The target is 7,8-dihydroneopterin aldolase from Chloroflexota: MDKIFIRNLKAIGTLGIHPHEQKTPREILVSVELSTDISRAAENDDIHATINYATLARSIQAYINTHVFLTIEALIEALAVEILHNPLIEELWLRVEKPGAVPNADMVGVEISRRRTD

The starting antibody Fv, numbered sequentially along each chain, is: VH: EVQLVESGGGLVQPGGSLRLSCAASGFTFSYHNMNWVRQAPGKGLEWVGEIHTKALSYTTHYAESVKGRFTISRDDSKNSLYLQMNSLKTEDTAVYYCARLVLAFQDDDGEIGVLDPWGQGTTVTVSS VL: DIVMTQTPLSLSVTPGQPASISCKSSQSLLELKIENTFNWVLQKPGQSPQRLIYEVSYRASGVPDRFSGSGSGTDFTLKISRVEAEDVGVYYCMQKFRLLTFGQGTKLEIK

The two are predicted to dock like this:
Amino acid sequence: MDKIFIRNLKAIGTLGIHPHEQKTPREILVSVELSTDISRAAENDDIHATINYATLARSIQAYINTHVFLTIEALIEALAVEILHNPLIEELWLRVEKPGAVPNADMVGVEISRRRTD
Amino acid sequence: EVQLVESGGGLVQPGGSLRLSCAASGFTFSYHNMNWVRQAPGKGLEWVGEIHTKALSYTTHYAESVKGRFTISRDDSKNSLYLQMNSLKTEDTAVYYCARLVLAFQDDDGEIGVLDPWGQGTTVTVSS
Amino acid sequence: DIVMTQTPLSLSVTPGQPASISCKSSQSLLELKIENTFNWVLQKPGQSPQRLIYEVSYRASGVPDRFSGSGSGTDFTLKISRVEAEDVGVYYCMQKFRLLTFGQGTKLEIK
């Protein structure tokens, strides 16, 4: 299965359960791996038959910019639903990370795998 | 054709209540954040509030001018968006539009962050 | 809340001449890293508002190439290289961070 990926996409958003976190935007890192059939796009050089990873990255960033999240779990689940609205995506792996959120840890985060359940 | 149609506007006295509806067609309504925007006579556009999708538990946000008085809801099975307006003031007199926020996950051309489409608007007049 | 301030509030332009509209935000959209939520909206006479420019500088589908957007930080500009009769209306800038806010609007008229 062919995979397309985005690693460590930086997005700015509102994330956390504490009052100060809800008022101050913070850096959020998103990593994505998609399972799709890239041979169809390569055969026809057809942008409409493949995943536009630049548009996907901008969409992820805009989603995080424009929404408020209490937990990483809520963010990553909602993001997975949104990404899988694209019918070309069969399987999705996501990681969402909150840099520096826990003292003495570089990173905390959640990762999930989801597949289209058509 | 992608379309939004508002209804339920009318004349109401200060302190009264009114419920607006917005019927959606031509797109998968449940996938999109929805917004209400109003325009007072001879004035500019003013955002009223938004409602998110089921993925974020239909969370709502409101402009300060209407918070506590207005409630946005949606019924995805009926492709409908609603605005419940309570404790109406003369300052709430406006044309009310519904509009879809596009975040491009479902859209191949990547027009991100636009409000499209807008409905035709429904007029609310709050007067003694 | 982020306040969006447009200048001028009114323009009267001879057909074929350029027009320029400024929008200033009360906080830097660059520092907040939300410039990709900045867009322009047009409301033609007697019509509902419609999309025009998204993400500062990208034309929405069907928008003529005489329209261009630019800017960064707190200062954004919409330009029309040659104004046509169909361009009359009110132009709004807007941004979406947590709350959505519009500028006051700029009315474009033909002389």

All structures and binding effects described here are computed predictions, not laboratory measurements.

What happens when heavy Gly110 to His and heavy Ile112 to Thr are combined in CDR-H3? The pair is predicted to impair binding severely, so the starting design remains the incumbent, the best so far. There, the Gly110 backbone hydrogen-bonds to target Arg58, and Ile112 rests against the helix at target Arg58 and Ser59. The candidate cannot be placed reliably on the target. Histidine may restrict the loop and threonine offers less nonpolar surface, but their effects cannot be separated.

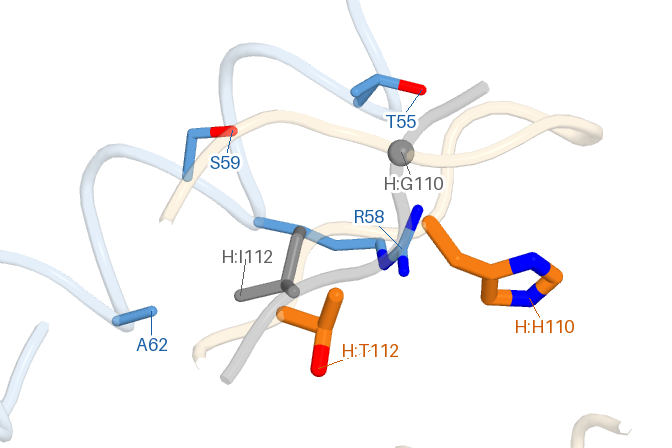
Heavy Gly110 to His and Ile112 to Thr are overlaid on the earlier pose, with old side chains gray, new ones orange, and target Thr55, Arg58, Ser59 and Ala62 blue. In every panel, a dashed line is a polar contact in that particular model; the discussion ignores those that don't recur across predictions.

How does heavy Phe105 to Ser, also in CDR-H3, fare? The predicted effect is strongly negative, and the mutation is dropped. Phenylalanine nestles among target helix residues Leu56, Ser59, Ile60, Tyr63, Leu79, Glu82 and Ile83. With serine, no dependable binding arrangement emerges, probably because a small polar side chain cannot fill this largely hydrophobic pocket.

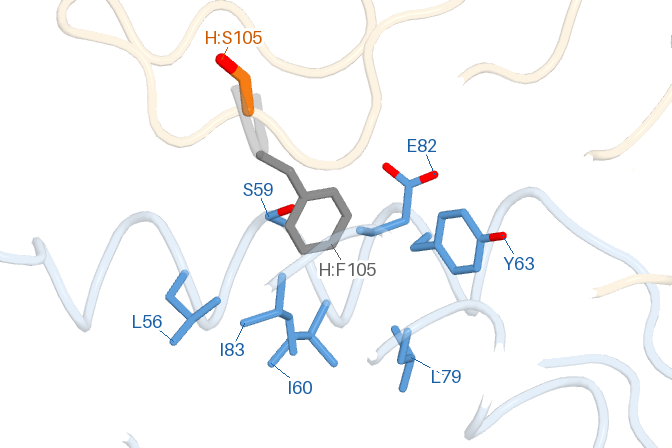
Heavy Phe105 to Ser is shown among target Leu56, Ile60, Tyr63, Leu79 and Ile83.

What about heavy Leu103 to Phe in CDR-H3, with light Thr37 to Ala in CDR-L1? The modelled interaction gets much weaker, and neither is kept. Leu103 lies against target Ala62 and Tyr63 while its backbone hydrogen-bonds to target Ser59; Thr37 only grazes target Asn65 and Thr66. The new contacts are uncertain. A bulky ring might displace that backbone bond, though the alanine could also contribute.

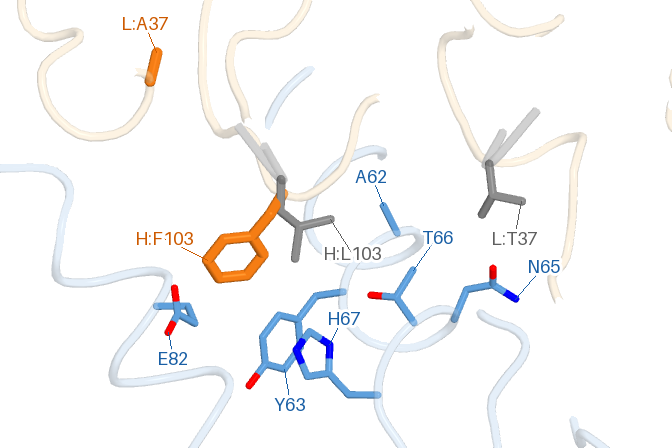
Heavy Leu103 to Phe and light Thr37 to Ala appear with target Ala62, Tyr63, Asn65 and Thr66.

In CDR-L3, what follows from light Lys96 to Gln plus light Phe97 to Tyr? The predicted effect is large and negative, leaving the incumbent in place. Lys96 touches target Thr66 and hydrogen-bonds to its backbone, while Phe97 meets target Pro25. Shortening the lysine or making the ring more polar could disturb these contacts, but the candidate's placement is too doubtful to tell.

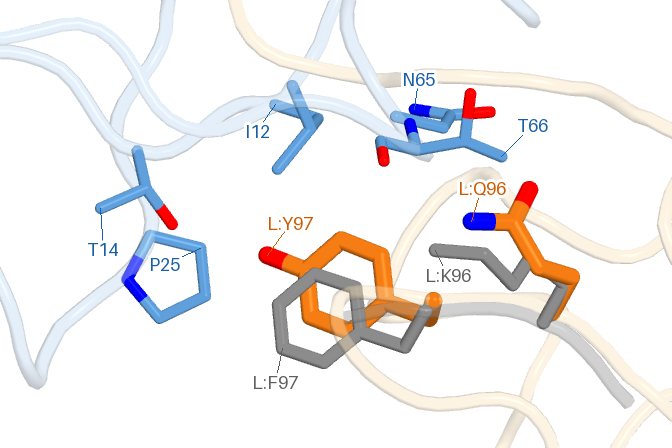
Light Lys96 to Gln and Phe97 to Tyr are overlaid on the earlier pose beside target Ile12, Pro25, Asn65 and Thr66.

What does CDR-H3 make of heavy Phe105 to Tyr with heavy Gln106 to Leu? This candidate is predicted to impair binding and is set aside. It adds a hydroxyl to the ring in the hydrophobic pocket and replaces the polar side chain lying against target His85. No trustworthy pose results, and either mutation could be responsible.

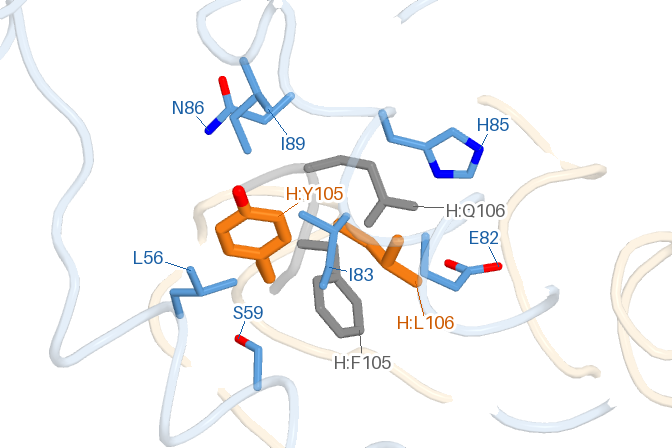
Heavy Phe105 to Tyr and Gln106 to Leu are drawn with target Leu56, Glu82, Ile83 and His85.

What is the effect of heavy Tyr31 to Ser in CDR-H1? The modelled interaction gets weaker, so tyrosine stays. Its ring leans on target His85. Serine presumably cannot supply that broad contact, although the model leaves its position unsettled.

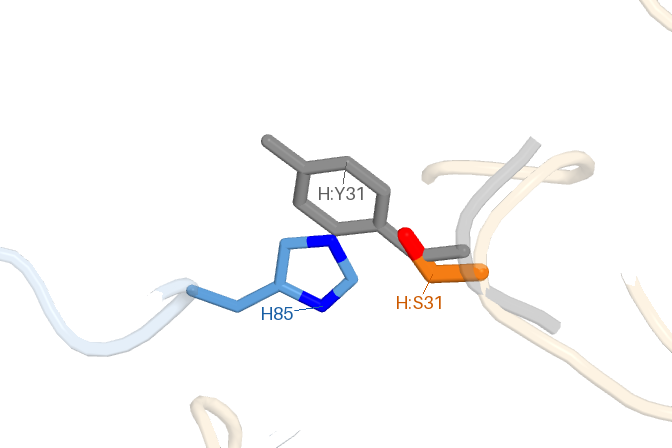
Heavy Tyr31 to Ser is shown beside target His85.

How does heavy Leu56 to Val, in CDR-H2, compare? It is predicted to improve binding greatly, and this candidate becomes the incumbent. Leucine contacts target His67, Phe69 and Ala78; valine keeps His67 and Phe69. Elsewhere, light Lys33 gains a salt bridge to target Glu27, light Ile34 reaches target Ile12, and light Phe97 meets target Gly13. The shorter hydrophobic side chain may let the whole antibody settle differently, helping the light chain engage.

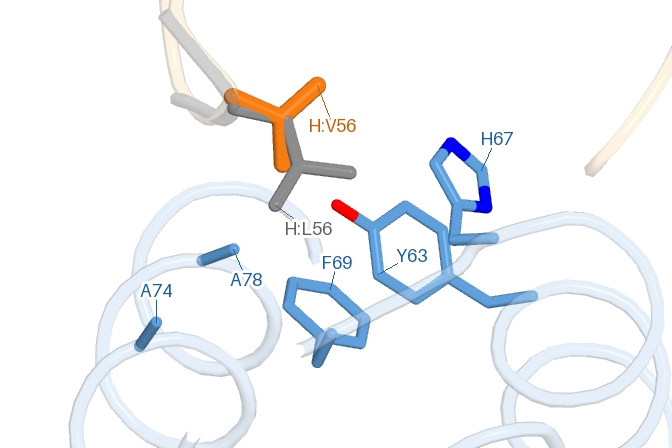
Heavy Leu56 to Val appears with target Tyr63, His67, Phe69, Ala74 and Ala78.

What comes of light Arg98 to Ser in CDR-L3? The predicted effect is negative, and arginine is retained. In the incumbent it hydrogen-bonds to the backbone of target Gln22, pairs backbone to backbone with target Asn65, and lies against target Val68. Serine merely brushes Asn65, suggesting that arginine's reach and hydrogen-bond donors help tie these regions together.

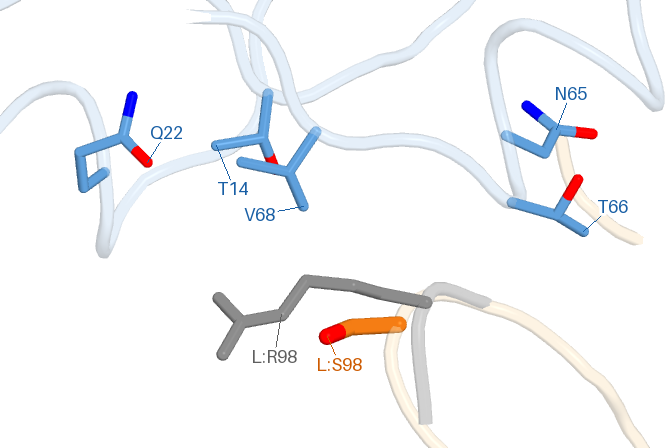
Light Arg98 to Ser is drawn with target Thr14, Gln22, Asn65, Thr66 and Val68.

And light Lys96 to Gly, in the same loop? It is predicted to impair binding and is not adopted. Lysine rests on target Thr66, which glycine hardly reaches. Light Ile34 and Phe97 also lose target Ile12, and light Asn36 loses its hydrogen bond to target Asn65. The lysine may therefore help support both neighboring light-chain loops.

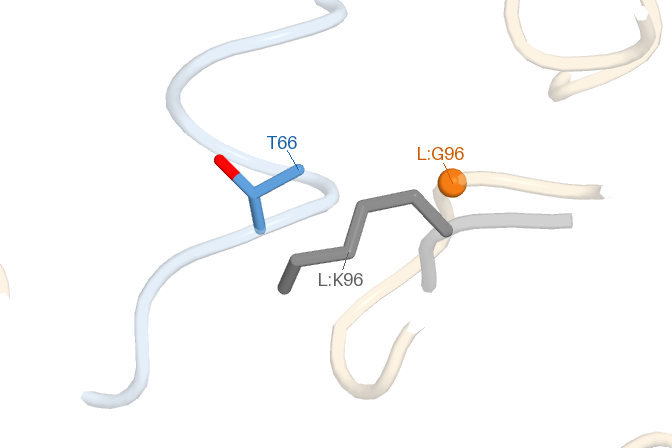
Light Lys96 to Gly is shown beside target Thr66.

What happens in CDR-L1 with light Ile34 to Ala and light Thr37 to Leu? The modelled interaction gets stronger, and both pass into the incumbent. Alanine gives up isoleucine's contact with target Ile12 and only skims target Asn65. Leucine extends threonine's contact with Asn65 to target Ala62 and Thr66. Light Lys33 trades its salt bridge for contact with target Lys10, while light Asn36 loses its bond to Asn65 and light Phe97 leaves target Gly13. Broader nonpolar coverage of the helix may outweigh these losses, but neither mutation is tested alone.

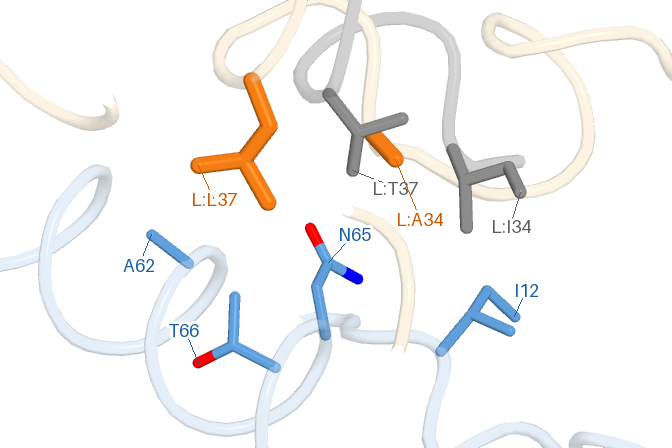
Light Ile34 to Ala and Thr37 to Leu appear with target Ile12, Ala62, Asn65 and Thr66.

How does heavy Thr53 to Ser in CDR-H2 combine with heavy Ile112 to Thr in CDR-H3? The predicted effect is negative, so the incumbent stands. The hydrogen bond from Thr53 to target Glu82 fades to a faint touch. Position 112 leaves target Arg58 and only grazes target Ala62, and light Arg98 loses target Val68. Ile112 to Thr features in the first candidate too, which casts suspicion on it without isolating it.

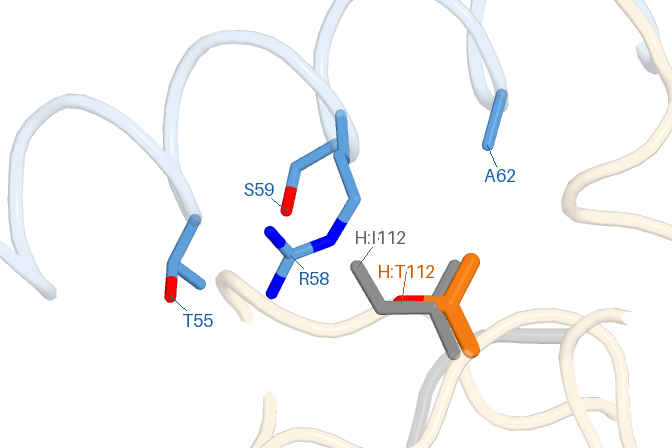
Heavy Ile112 to Thr is drawn with target Thr55, Arg58, Ser59 and Ala62.

What does heavy Ala104 to Gly do in CDR-H3? It is predicted to improve binding and is carried forward. Alanine makes only glancing contact with target Thr55 and Ser59, and glycine with Ser59 alone. Heavy Thr53 loses its bond to target Glu82, and light Lys96 no longer rests on target Thr66. The contacts do not explain the gain; glycine may ease the backbone shape between heavy Leu103 and Phe105.

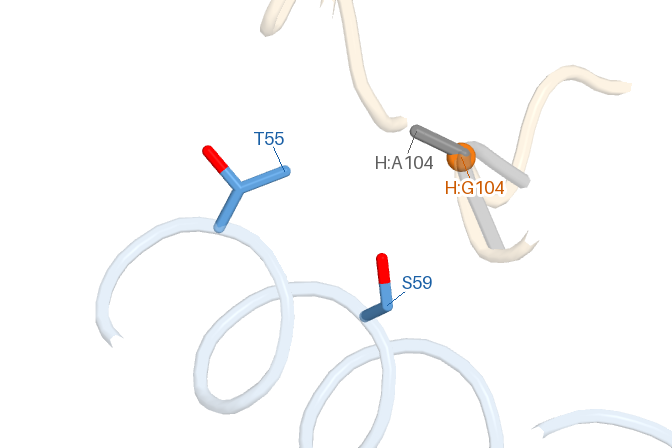
Heavy Ala104 to Gly is shown near target Thr55 and Ser59.

What if heavy Phe105 to Tyr is paired with light Lys33 to Met in CDR-L1? Predicted binding is about unchanged, and the incumbent stays. Tyrosine keeps target Leu56 but otherwise shifts from the pocket toward target Ile51, Asn52, Thr55 and Asn86, hydrogen-bonding to the Asn52 backbone. Methionine preserves lysine's contacts with target Lys10 and Ile12 and adds Ala11, while heavy Val56 regains target His67. The hydroxyl may favor more polar surroundings, with the new contacts offsetting those lost.

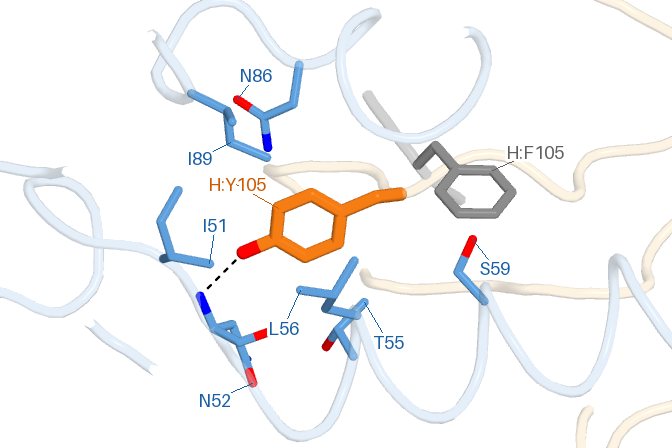
Heavy Phe105 to Tyr appears with target Ile51, Asn52, Thr55, Leu56 and Asn86.

How does light Phe97 to Tyr behave on its own? The modelled interaction gets weaker, so CDR-L3 keeps its phenylalanine. That ring contacts target Ile12, Pro25 and Asn65. Tyrosine loses Pro25, although heavy Val56 picks up target His67. A hydroxyl seems a poor match for the nonpolar surface around the proline.

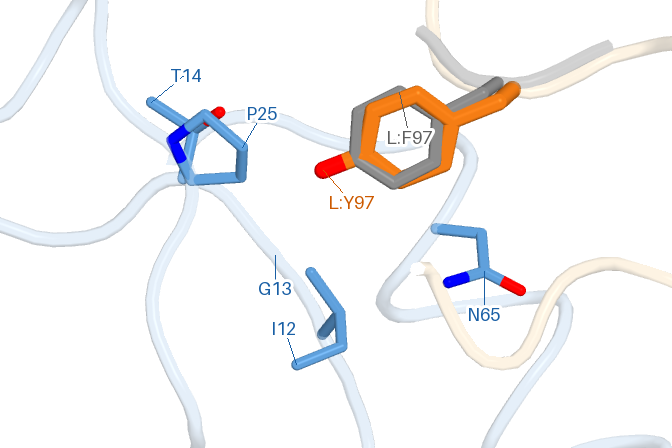
Light Phe97 to Tyr is drawn with target Ile12, Gly13, Thr14, Pro25 and Asn65.

What results from heavy Thr53 to Ser with light Lys33 to Leu? The predicted effect is roughly neutral, and neither is taken up. Serine hydrogen-bonds to target Glu82, which threonine now scarcely reaches. Leucine adds target Ala11 to the strand contacts at Lys10 and Ile12, and heavy Val56 again meets target His67. Extra contacts evidently need not strengthen predicted binding.

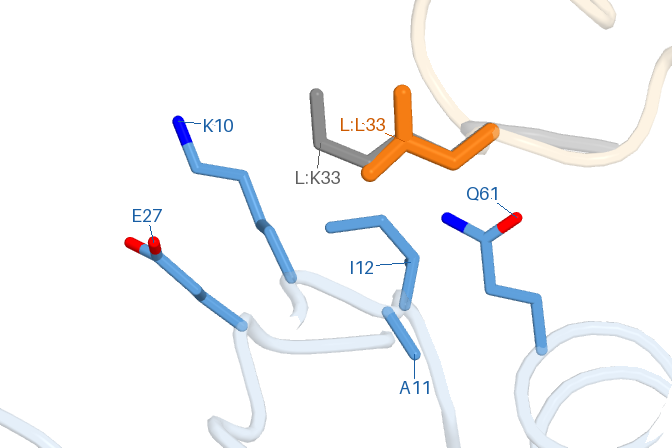
Light Lys33 to Leu is shown with target Lys10, Ala11, Ile12, Glu27 and Gln61.

The best design overall carries heavy Leu56 to Val, heavy Ala104 to Gly, light Ile34 to Ala and light Thr37 to Leu. Its interface is modelled with confidence, and its predicted binding is much stronger than that of the starting design. Its sequence is: VH: EVQLVESGGGLVQPGGSLRLSCAASGFTFSYHNMNWVRQAPGKGLEWVGEIHTKAVSYTTHYAESVKGRFTISRDDSKNSLYLQMNSLKTEDTAVYYCARLVLGFQDDDGEIGVLDPWGQGTTVTVSS VL: DIVMTQTPLSLSVTPGQPASISCKSSQSLLELKAENLFNWVLQKPGQSPQRLIYEVSYRASGVPDRFSGSGSGTDFTLKISRVEAEDVGVYYCMQKFRLLTFGQGTKLEIK

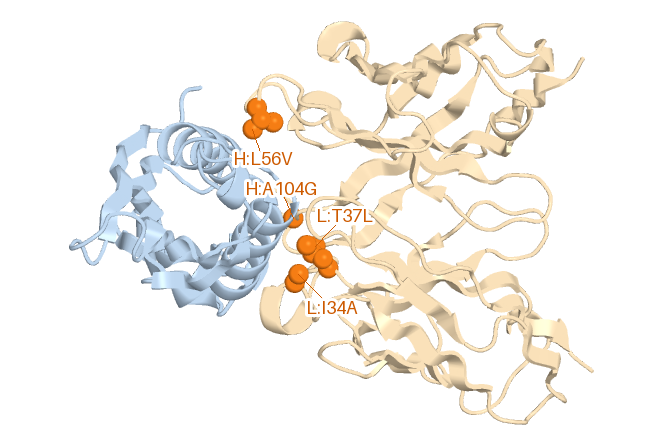
The whole final complex shows the target in pale blue and the antibody in pale orange, with side chains that differ from the start as orange spheres.

What, then, does this target want from a binder? The predictions favor hydrophobic CDR-H3 side chains against its helices: heavy Phe105 in the pocket lined by target Leu56, Ile60, Tyr63, Leu79 and Ile83, supported by heavy Leu103 and Ile112, with glycine at heavy 104. They also favor a compact valine at heavy 56 beside target Phe69, and the ring of heavy Tyr31 against target His85.

On the light chain, they favor Leu37 against target Ala62 and Asn65 in combination with a small Ala34, a nonpolar Phe97 by target Ile12 and Pro25, and long basic side chains at 96 and 98. Light Glu55 supplies a salt bridge to target Arg58, though it is never varied. Light 33 appears to accept lysine, methionine or leucine, judging from paired mutations.

The predictions argue against cutting heavy Tyr31, heavy Phe105 or light Arg98 down to serine, removing the light Lys96 side chain, or adding a hydroxyl to light Phe97. Extra bulk at heavy 103 or 110 and threonine at heavy 112 also look unfavorable, though each is seen only alongside another mutation.